# Point mutants of a minibinder against transcription elongation factor GreA

The starting design was a helical minibinder of 74 residues, modelled with its second and third helices against GreA, a transcription elongation factor from the Patescibacteria group. All structures and binding outcomes were computed predictions, not experimental measurements.

Target sequence: MRVPKRKGEEDRRALQPPQDHHLTRDKIAHLKKELEDLEQHERPEAIKEVQRTGEMGDFSENAAYQMAKGRLRRINARILSITERLKYAIPIEEGSPDGVIQIGSRVTVEIDGTERIYHIVGAQEVDVSKGRISYTSPLGKTLVGHRAGESVVFDSPSGEKIYLVKQMT

Starting design: GKKYLSDKYMEKLLKKLVPAFKKRVKAFEKKEGKKPNEDDRLMMLGQLKNYLLDNYDSEERVEEFMDKLLYYVV

In silico complex, binder last:
């Protein structure tokens, strides 16, 4: 079990930009397309809706106006977030050059007689339910630097686990 | 809406959900007579993730929780 963070650390961390700037090229392309759509379509439409609902006569019960303003605020926040992520993005090259597991690798391992496939990614693209783990996670760190055919020992809280690296791309 | 998944709430949820997930895996093994394969495992993780997404902000915080959970339920 990880030691819980102190209260001040939580607040500071929640207000800072992401510390890991690694992004796959697909994610960068997706973010660029999303930013374009937000700026060219979603934001102008949201501004129009705030204007349209603001001309209604019943301010004390104007739920449509408040919802329109909320949507515009979320769009503006999303634009800022994507802009900063793209500004600091470090593109990941997919694959395993020289046959070594690294950020960008897709690794097939065997554990307890079953195969698992992990994609080693940066923190912004982690999705455990799809097998995407960070290169900085305990398991990711353990796998990075190894080659096909190697047995890797991972000390988990539930005991020692042995991963056999089967292949990588 | 949704409640922000703070570090304090994340710690409390891990203490609850790590044992619950292990119990679910054992229940699967008892019912099916075999260990979950990769598809079974990813399905169970996905269901947990969807539950968290329905109840907590943000998607990034939920995914951080899932990464921490994986450490304990490897």
């Amino acid at each position: 079990m990880r030691v819980p963070k102190r209260k001040g650390e939580e607040d500071r961390r929640a207000l800072q930009p992401p510390q890991d700037h690694h992004l796959t090229r697909d994610k960068i392309a997706h973010l660029k397309k999303e930013l374009e759509d937000l700026e060219q379509h979603e934001r102008p439409e949201a501004i129009k809706e705030v204007q349209r609902t603001g001309e209604m006569g019943d301010f004390s019960e104007n739920a449509a106006y408040q919802m329109a303003k909320g949507r515009l605020r979320r769009i503006n926040a999303r634009i800022l977030s994507i802009t900063e992520r793209l500004k600091y993005a470090i593109p990941i090259e997919e694959g395993s050059p020289d046959g070594v597991i690294q950020i960008g690798s897709r690794v097939t391992v065997e554990i307890d007689g079953t195969e698992r496939i992990y994609h080693i990614v940066g923190a912004q693209e982690v999705d455990v339910s799809k097998g995407r783990i960070s290169y900085t996670s305990p398991l990711g760190k353990t796998l990075v630097g190894h080659r096909a055919g190697e047995s890797v020992v991972f000390d988990s809280p539930s005991g020692e686990k042995i991963y056999l690296v089967k292949q990588m791309t | 809406g949704k409640k922000y998944l703070s570090d304090k709430y994340m710690e409390k949820l891990l203490k609850k959900l790590v044992p619950a997930f292990k119990k679910r895996v054992k229940a699967f093994e008892k019912k099916e007579g075999k260990k979950p394969n990769e598809d079974d495992r990813l399905m169970m993780l996905g269901q947990l993730k969807n539950y968290l997404l329905d109840n907590y902000d943000s998607e990034e915080r939920v995914e951080e929780f899932m990464d921490k959970l994986l450490y304990y339920v490897v």

Binder residues Leu42, Leu45, Glu63, Met66 and Leu70 lay along the target loop from Val126 to Ser129, where binder Lys49 formed a salt bridge with Asp127. Binder Glu38 and Arg41 met target strand residue Arg116, and binder Tyr71 and Tyr72 rested against target Pro157. Each mutant was made from, and compared with, the current lead, initially the starting design. All mutations were in the binder.

## Met66Leu

Met66, in helix 3, rested against target Val128. Introducing leucine brought a decline in predicted binding. The mutant could not be placed reliably, so no contacts explained the loss.

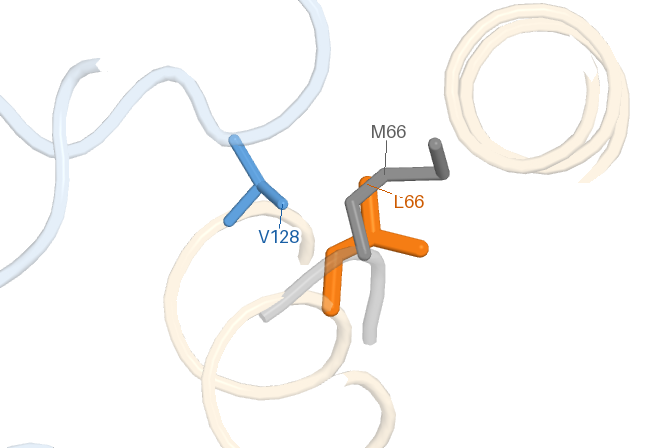
Met66Leu beside target Val128, with the old side chain in gray, the new one in orange and target residues in blue. These views use one predicted model apiece and draw its polar contacts as dashes; the text follows the consensus of the predictions, so the two can differ.

## Glu38Leu

Glu38, in helix 2, lay against target Arg116. Engineered into the current lead, Glu38Leu greatly loosened predicted binding. No dependable pose emerged; a hydrocarbon side chain may be a poor neighbour for the charged arginine.

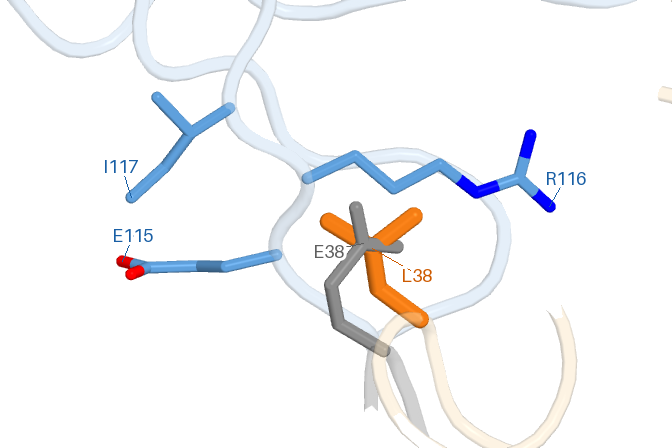
Glu38Leu, laid onto the earlier pose, with target Glu115, Arg116 and Ile117.

## Glu63Arg and Lys68Met

In helix 3, Glu63 touched target Val126 and Asp127 and hydrogen-bonded to the backbone of Asp127 and Val128, while Lys68 had no consistent target partner. Glu63Arg with Lys68Met was predicted to impair binding severely. The binder's placement became uncertain, and neither mutation could be blamed alone.

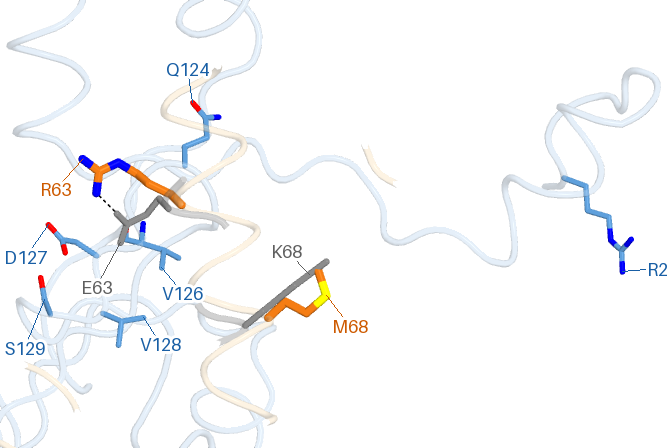
Glu63Arg and Lys68Met with target Arg2, Gln124 and Val126 to Ser129.

## Met66Asp

Aspartate replaced the methionine adjoining target Val128. In this mutant, the binder's modelled hold was far weaker. No reliable pose was found, plausibly because burying a charge against valine is costly.

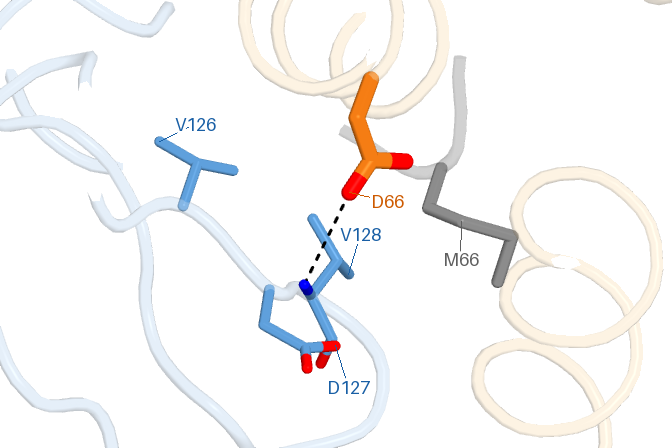
Met66Asp with target Val126, Asp127 and Val128.

## Glu63Asn

Although Glu63 bonded to the target loop's backbone, it held a negative charge near target Asp127. Introducing asparagine improved predicted binding, and this mutant became the current lead. Asn63 hydrogen-bonded to the backbone of target Val126, and its neutral amide probably relieved the repulsion.

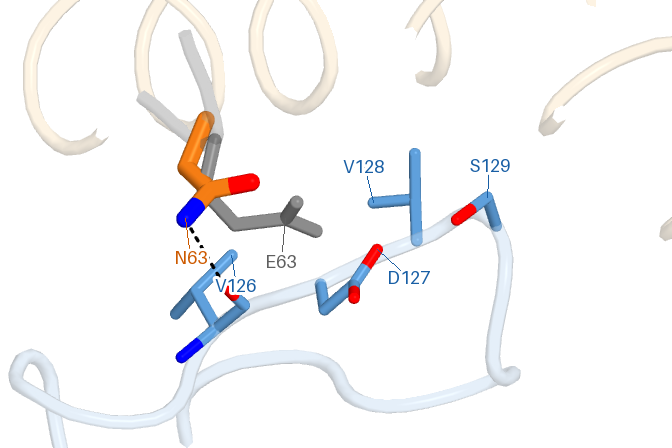
Glu63Asn with target Val126 to Ser129.

## Arg61Leu

Arg61, in helix 3, sat near the similarly charged target Arg13. Placed in the current lead, Arg61Leu loosened computed binding. Leucine touched target Arg2, Pro4 and Arg13, but the binder moved, separating its Arg41 from target Arg116 and its Leu42 from target Ser129. Those losses may have outweighed the new packing.

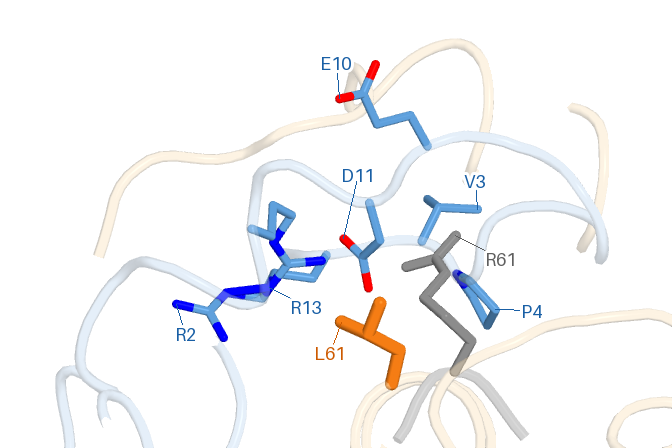
Arg61Leu with target residues including Arg2, Pro4 and Arg13.

## Tyr71Ile

Tyr71, in helix 3, nestled against target Pro138, Phe154 and Pro157. Tyr71Ile made little predicted difference and was not retained. Isoleucine reached the same residues, suggesting that this patch needed nonpolar bulk more than an aromatic ring.

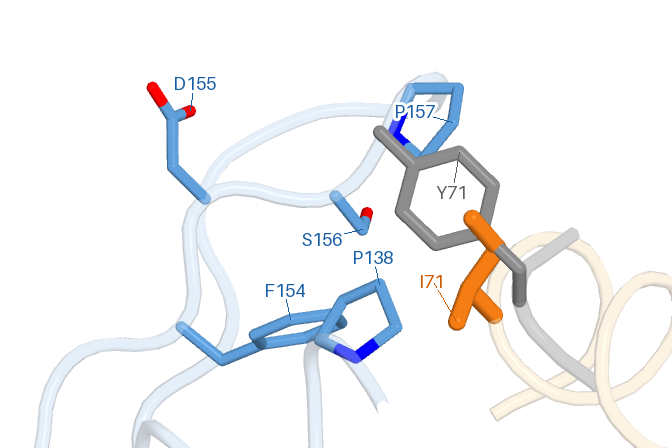
Tyr71Ile with target Pro138 and Phe154 to Pro157.

## Met66Val

Met66, the neighbour of target Val128, was changed to valine. The binder's predicted hold was much weaker. Valine still touched Val128, but the pose shifted, and binder Glu38 and Arg41 left target Arg116. Together with the leucine and aspartate mutants, this suggested a need for a long, unbranched, nonpolar side chain.

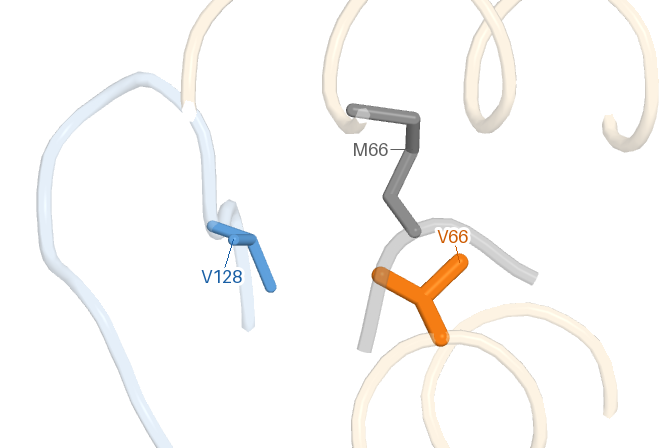
Met66Val with target Val128.

## Leu45Ser

Leu45, in helix 2, leaned on target Ser129. Introducing serine lowered predicted binding. It only grazed target Val128 and Ser129, and the binder repositioned, probably for lack of bulk against the loop.

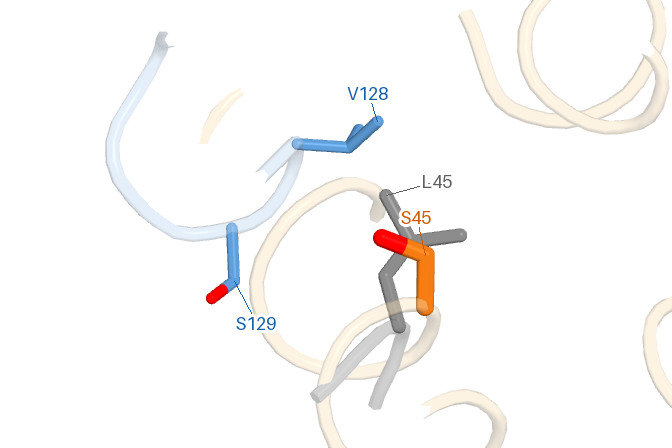
Leu45Ser with target Val128 and Ser129, the old binder laid onto the new pose.

## Arg41Lys

Arg41, in helix 2, lay against target Arg116 despite their shared charge. In the current lead, Arg41Lys sharply loosened modelled binding. The pose changed, leaving the lysine near target Lys161. Arginines can stack their flat guanidinium groups, an interaction that lysine may have forfeited.

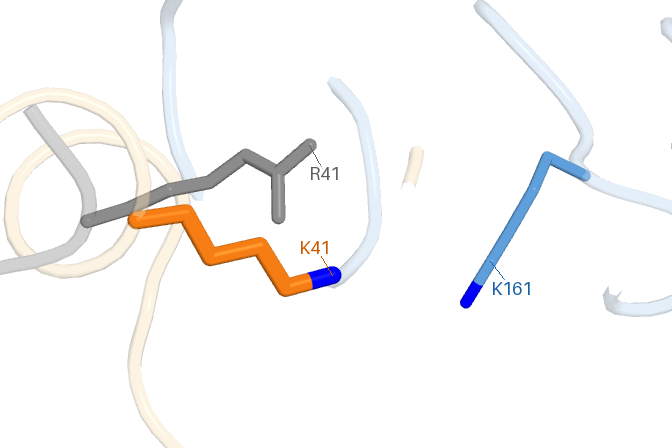
Arg41Lys with target Lys161, the old binder laid onto the new pose.

## Leu45Phe

Leu45, which contacted target Ser129, was changed to phenylalanine. The mutation was predicted to improve binding and joined Glu63Asn in the current lead. The ring covered both Val128 and Ser129 of the target, and this broader packing probably helped. Elsewhere, binder Lys35 gained a salt bridge with target Asp112.

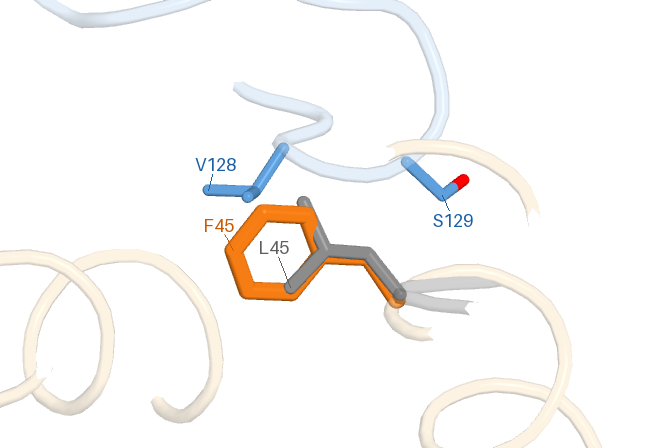
Leu45Phe with target Val128 and Ser129.

## Arg61Phe

Phenylalanine replaced Arg61, near target Arg13. The mutant's computed hold was weaker. The ring found no lasting partner, and the pose shifted, parting binder Asn63 from target Asp127. Both nonpolar replacements thus moved the binder, although arginine's own contacts did not explain its advantage.

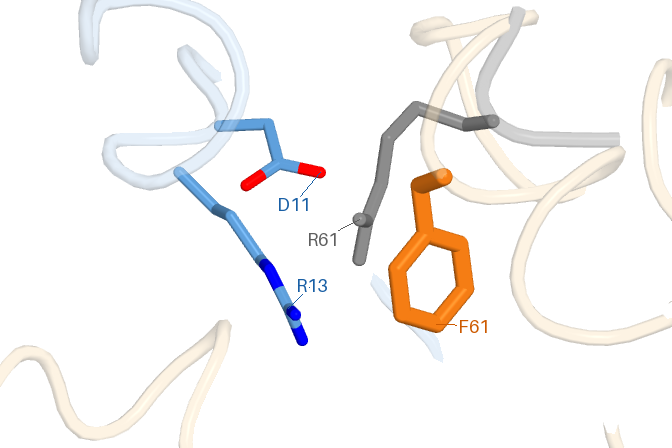
Arg61Phe with target Asp11 and Arg13.

## Leu42Gly

Leu42, in helix 2, pressed against target Ser129. Introducing glycine produced a steep decline in predicted binding. Glycine scarcely reached Ser129, and binder Glu38 lost its packing with target Arg116. Both the missing side chain and a less stable helix may have contributed.

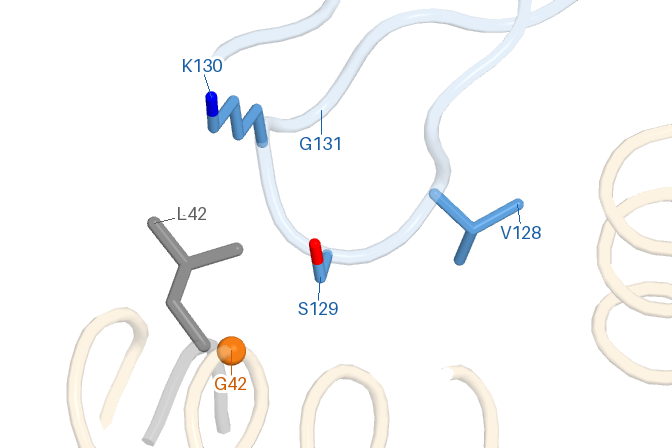
Leu42Gly with target Val128 to Gly131.

## Glu64Gln

Glu64, in helix 3, only brushed target Arg13. Built into the current lead, Glu64Gln roughly preserved predicted binding and was not kept. Glutamine made no persistent contact, suggesting that this charge contributed little in this design.

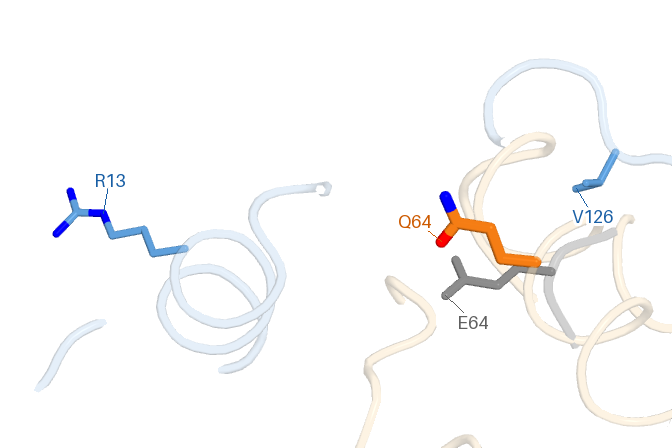
Glu64Gln with target Arg13 and Val126.

## Glu38Asn and Asp67Glu

Glu38 touched target Arg116 and hydrogen-bonded to the backbone of target Ile117, while Asp67, in helix 3, met target Val126. Glu38Asn with Asp67Glu was predicted to improve binding, and both were carried forward.

Asn38 kept the glutamate's contacts and added packing against Ile117. Glu67 retained Val126, reached target Ser137 and hydrogen-bonded to the backbone and side chain of target Ser134. Its extra length probably allowed these bonds, but neither mutation was tested alone, so the gain could not be assigned to either.

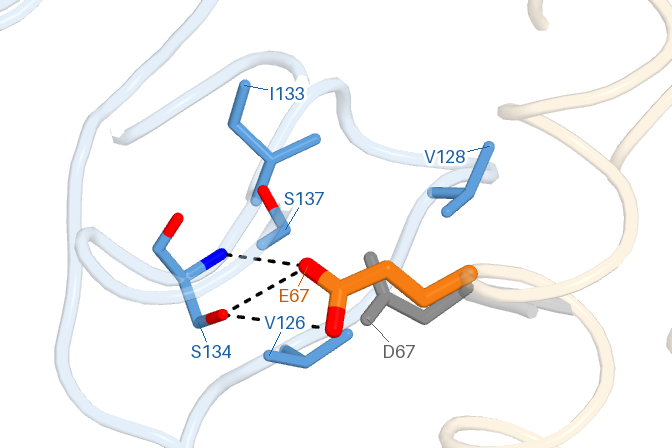
Asp67Glu with target residues including Val126, Ser134 and Ser137.

## Phe45His

Phe45, spanning target Val128 and Ser129, was changed to histidine. The predicted hold was essentially unchanged, and phenylalanine stayed. Histidine covered the same residues, suggesting that a flat ring mattered more than hydrophobicity.

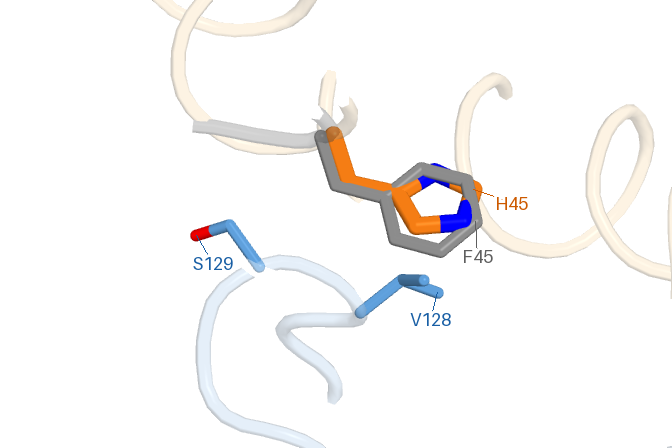
Phe45His with target Val128 and Ser129.

## Tyr4Asp

Tyr4, in the binder's N-terminal loop, lay against target helix residues Asp11 and Ala14. Introducing aspartate gave no appreciable shift in predicted binding, and the current lead stood. Asp4 had no steady partner, implying that the tyrosine's packing was dispensable.

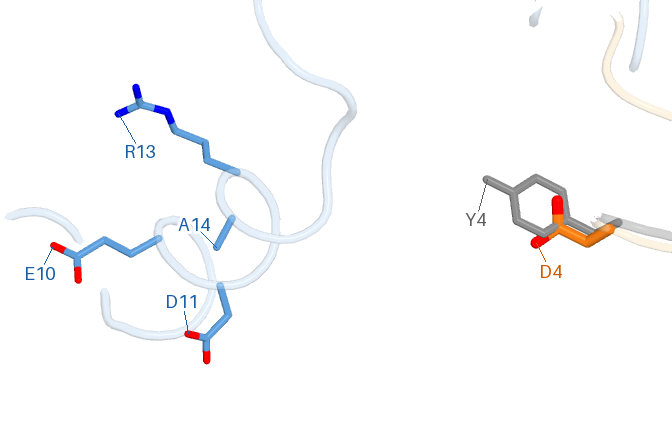
Tyr4Asp with target Glu10, Asp11, Arg13 and Ala14.

## Tyr4Met

Methionine replaced the same tyrosine beside target Asp11 and Ala14. The mutation broadly preserved computed binding and was not adopted. Met4 also lacked a stable contact, consistent with a peripheral position.

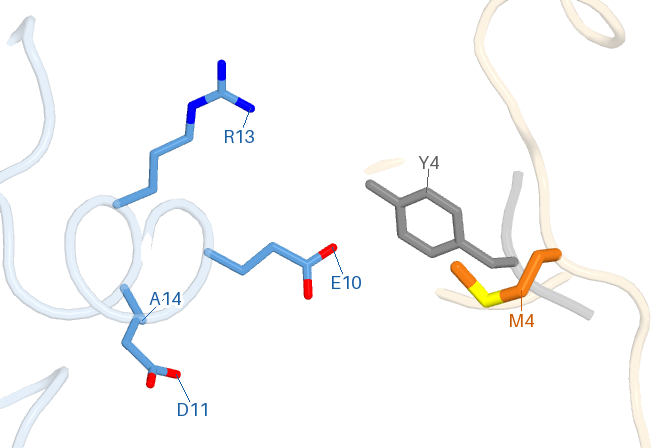
Tyr4Met with target Glu10, Asp11, Arg13 and Ala14.

## The design with Glu38Asn, Leu45Phe, Glu63Asn and Asp67Glu

The best design carried these four mutations. It ranked far above the start in predicted binding, and its interface was modelled with confidence.

Final sequence: GKKYLSDKYMEKLLKKLVPAFKKRVKAFEKKEGKKPNNDDRLMMFGQLKNYLLDNYDSEERVNEFMEKLLYYVV

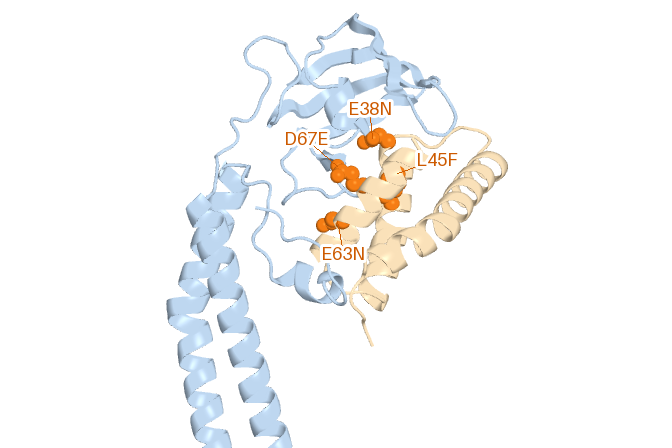
The final complex, with the target in pale blue, the binder in pale orange and side chains that differ from the start as orange spheres.

The predictions favored close coverage of the target loop from Val126 to Ser129, with leucine at binder position 42, an aromatic ring at 45, methionine at 66 and a neutral hydrogen-bonding residue at 63. Beside target Arg116 they favored arginine at 41. Asparagine at 38 and glutamate at 67, both bonded to target strand backbone, were favored as a pair. The patch around target Phe154 accepted tyrosine or isoleucine at 71, and binder positions 4 and 64 tolerated the changes tried.

The predictions argued against very small residues at binder positions 42 and 45, branched or acidic residues at 66, leucine at 38, lysine at 41, nonpolar residues at 61, and arginine at 63 combined with methionine at 68.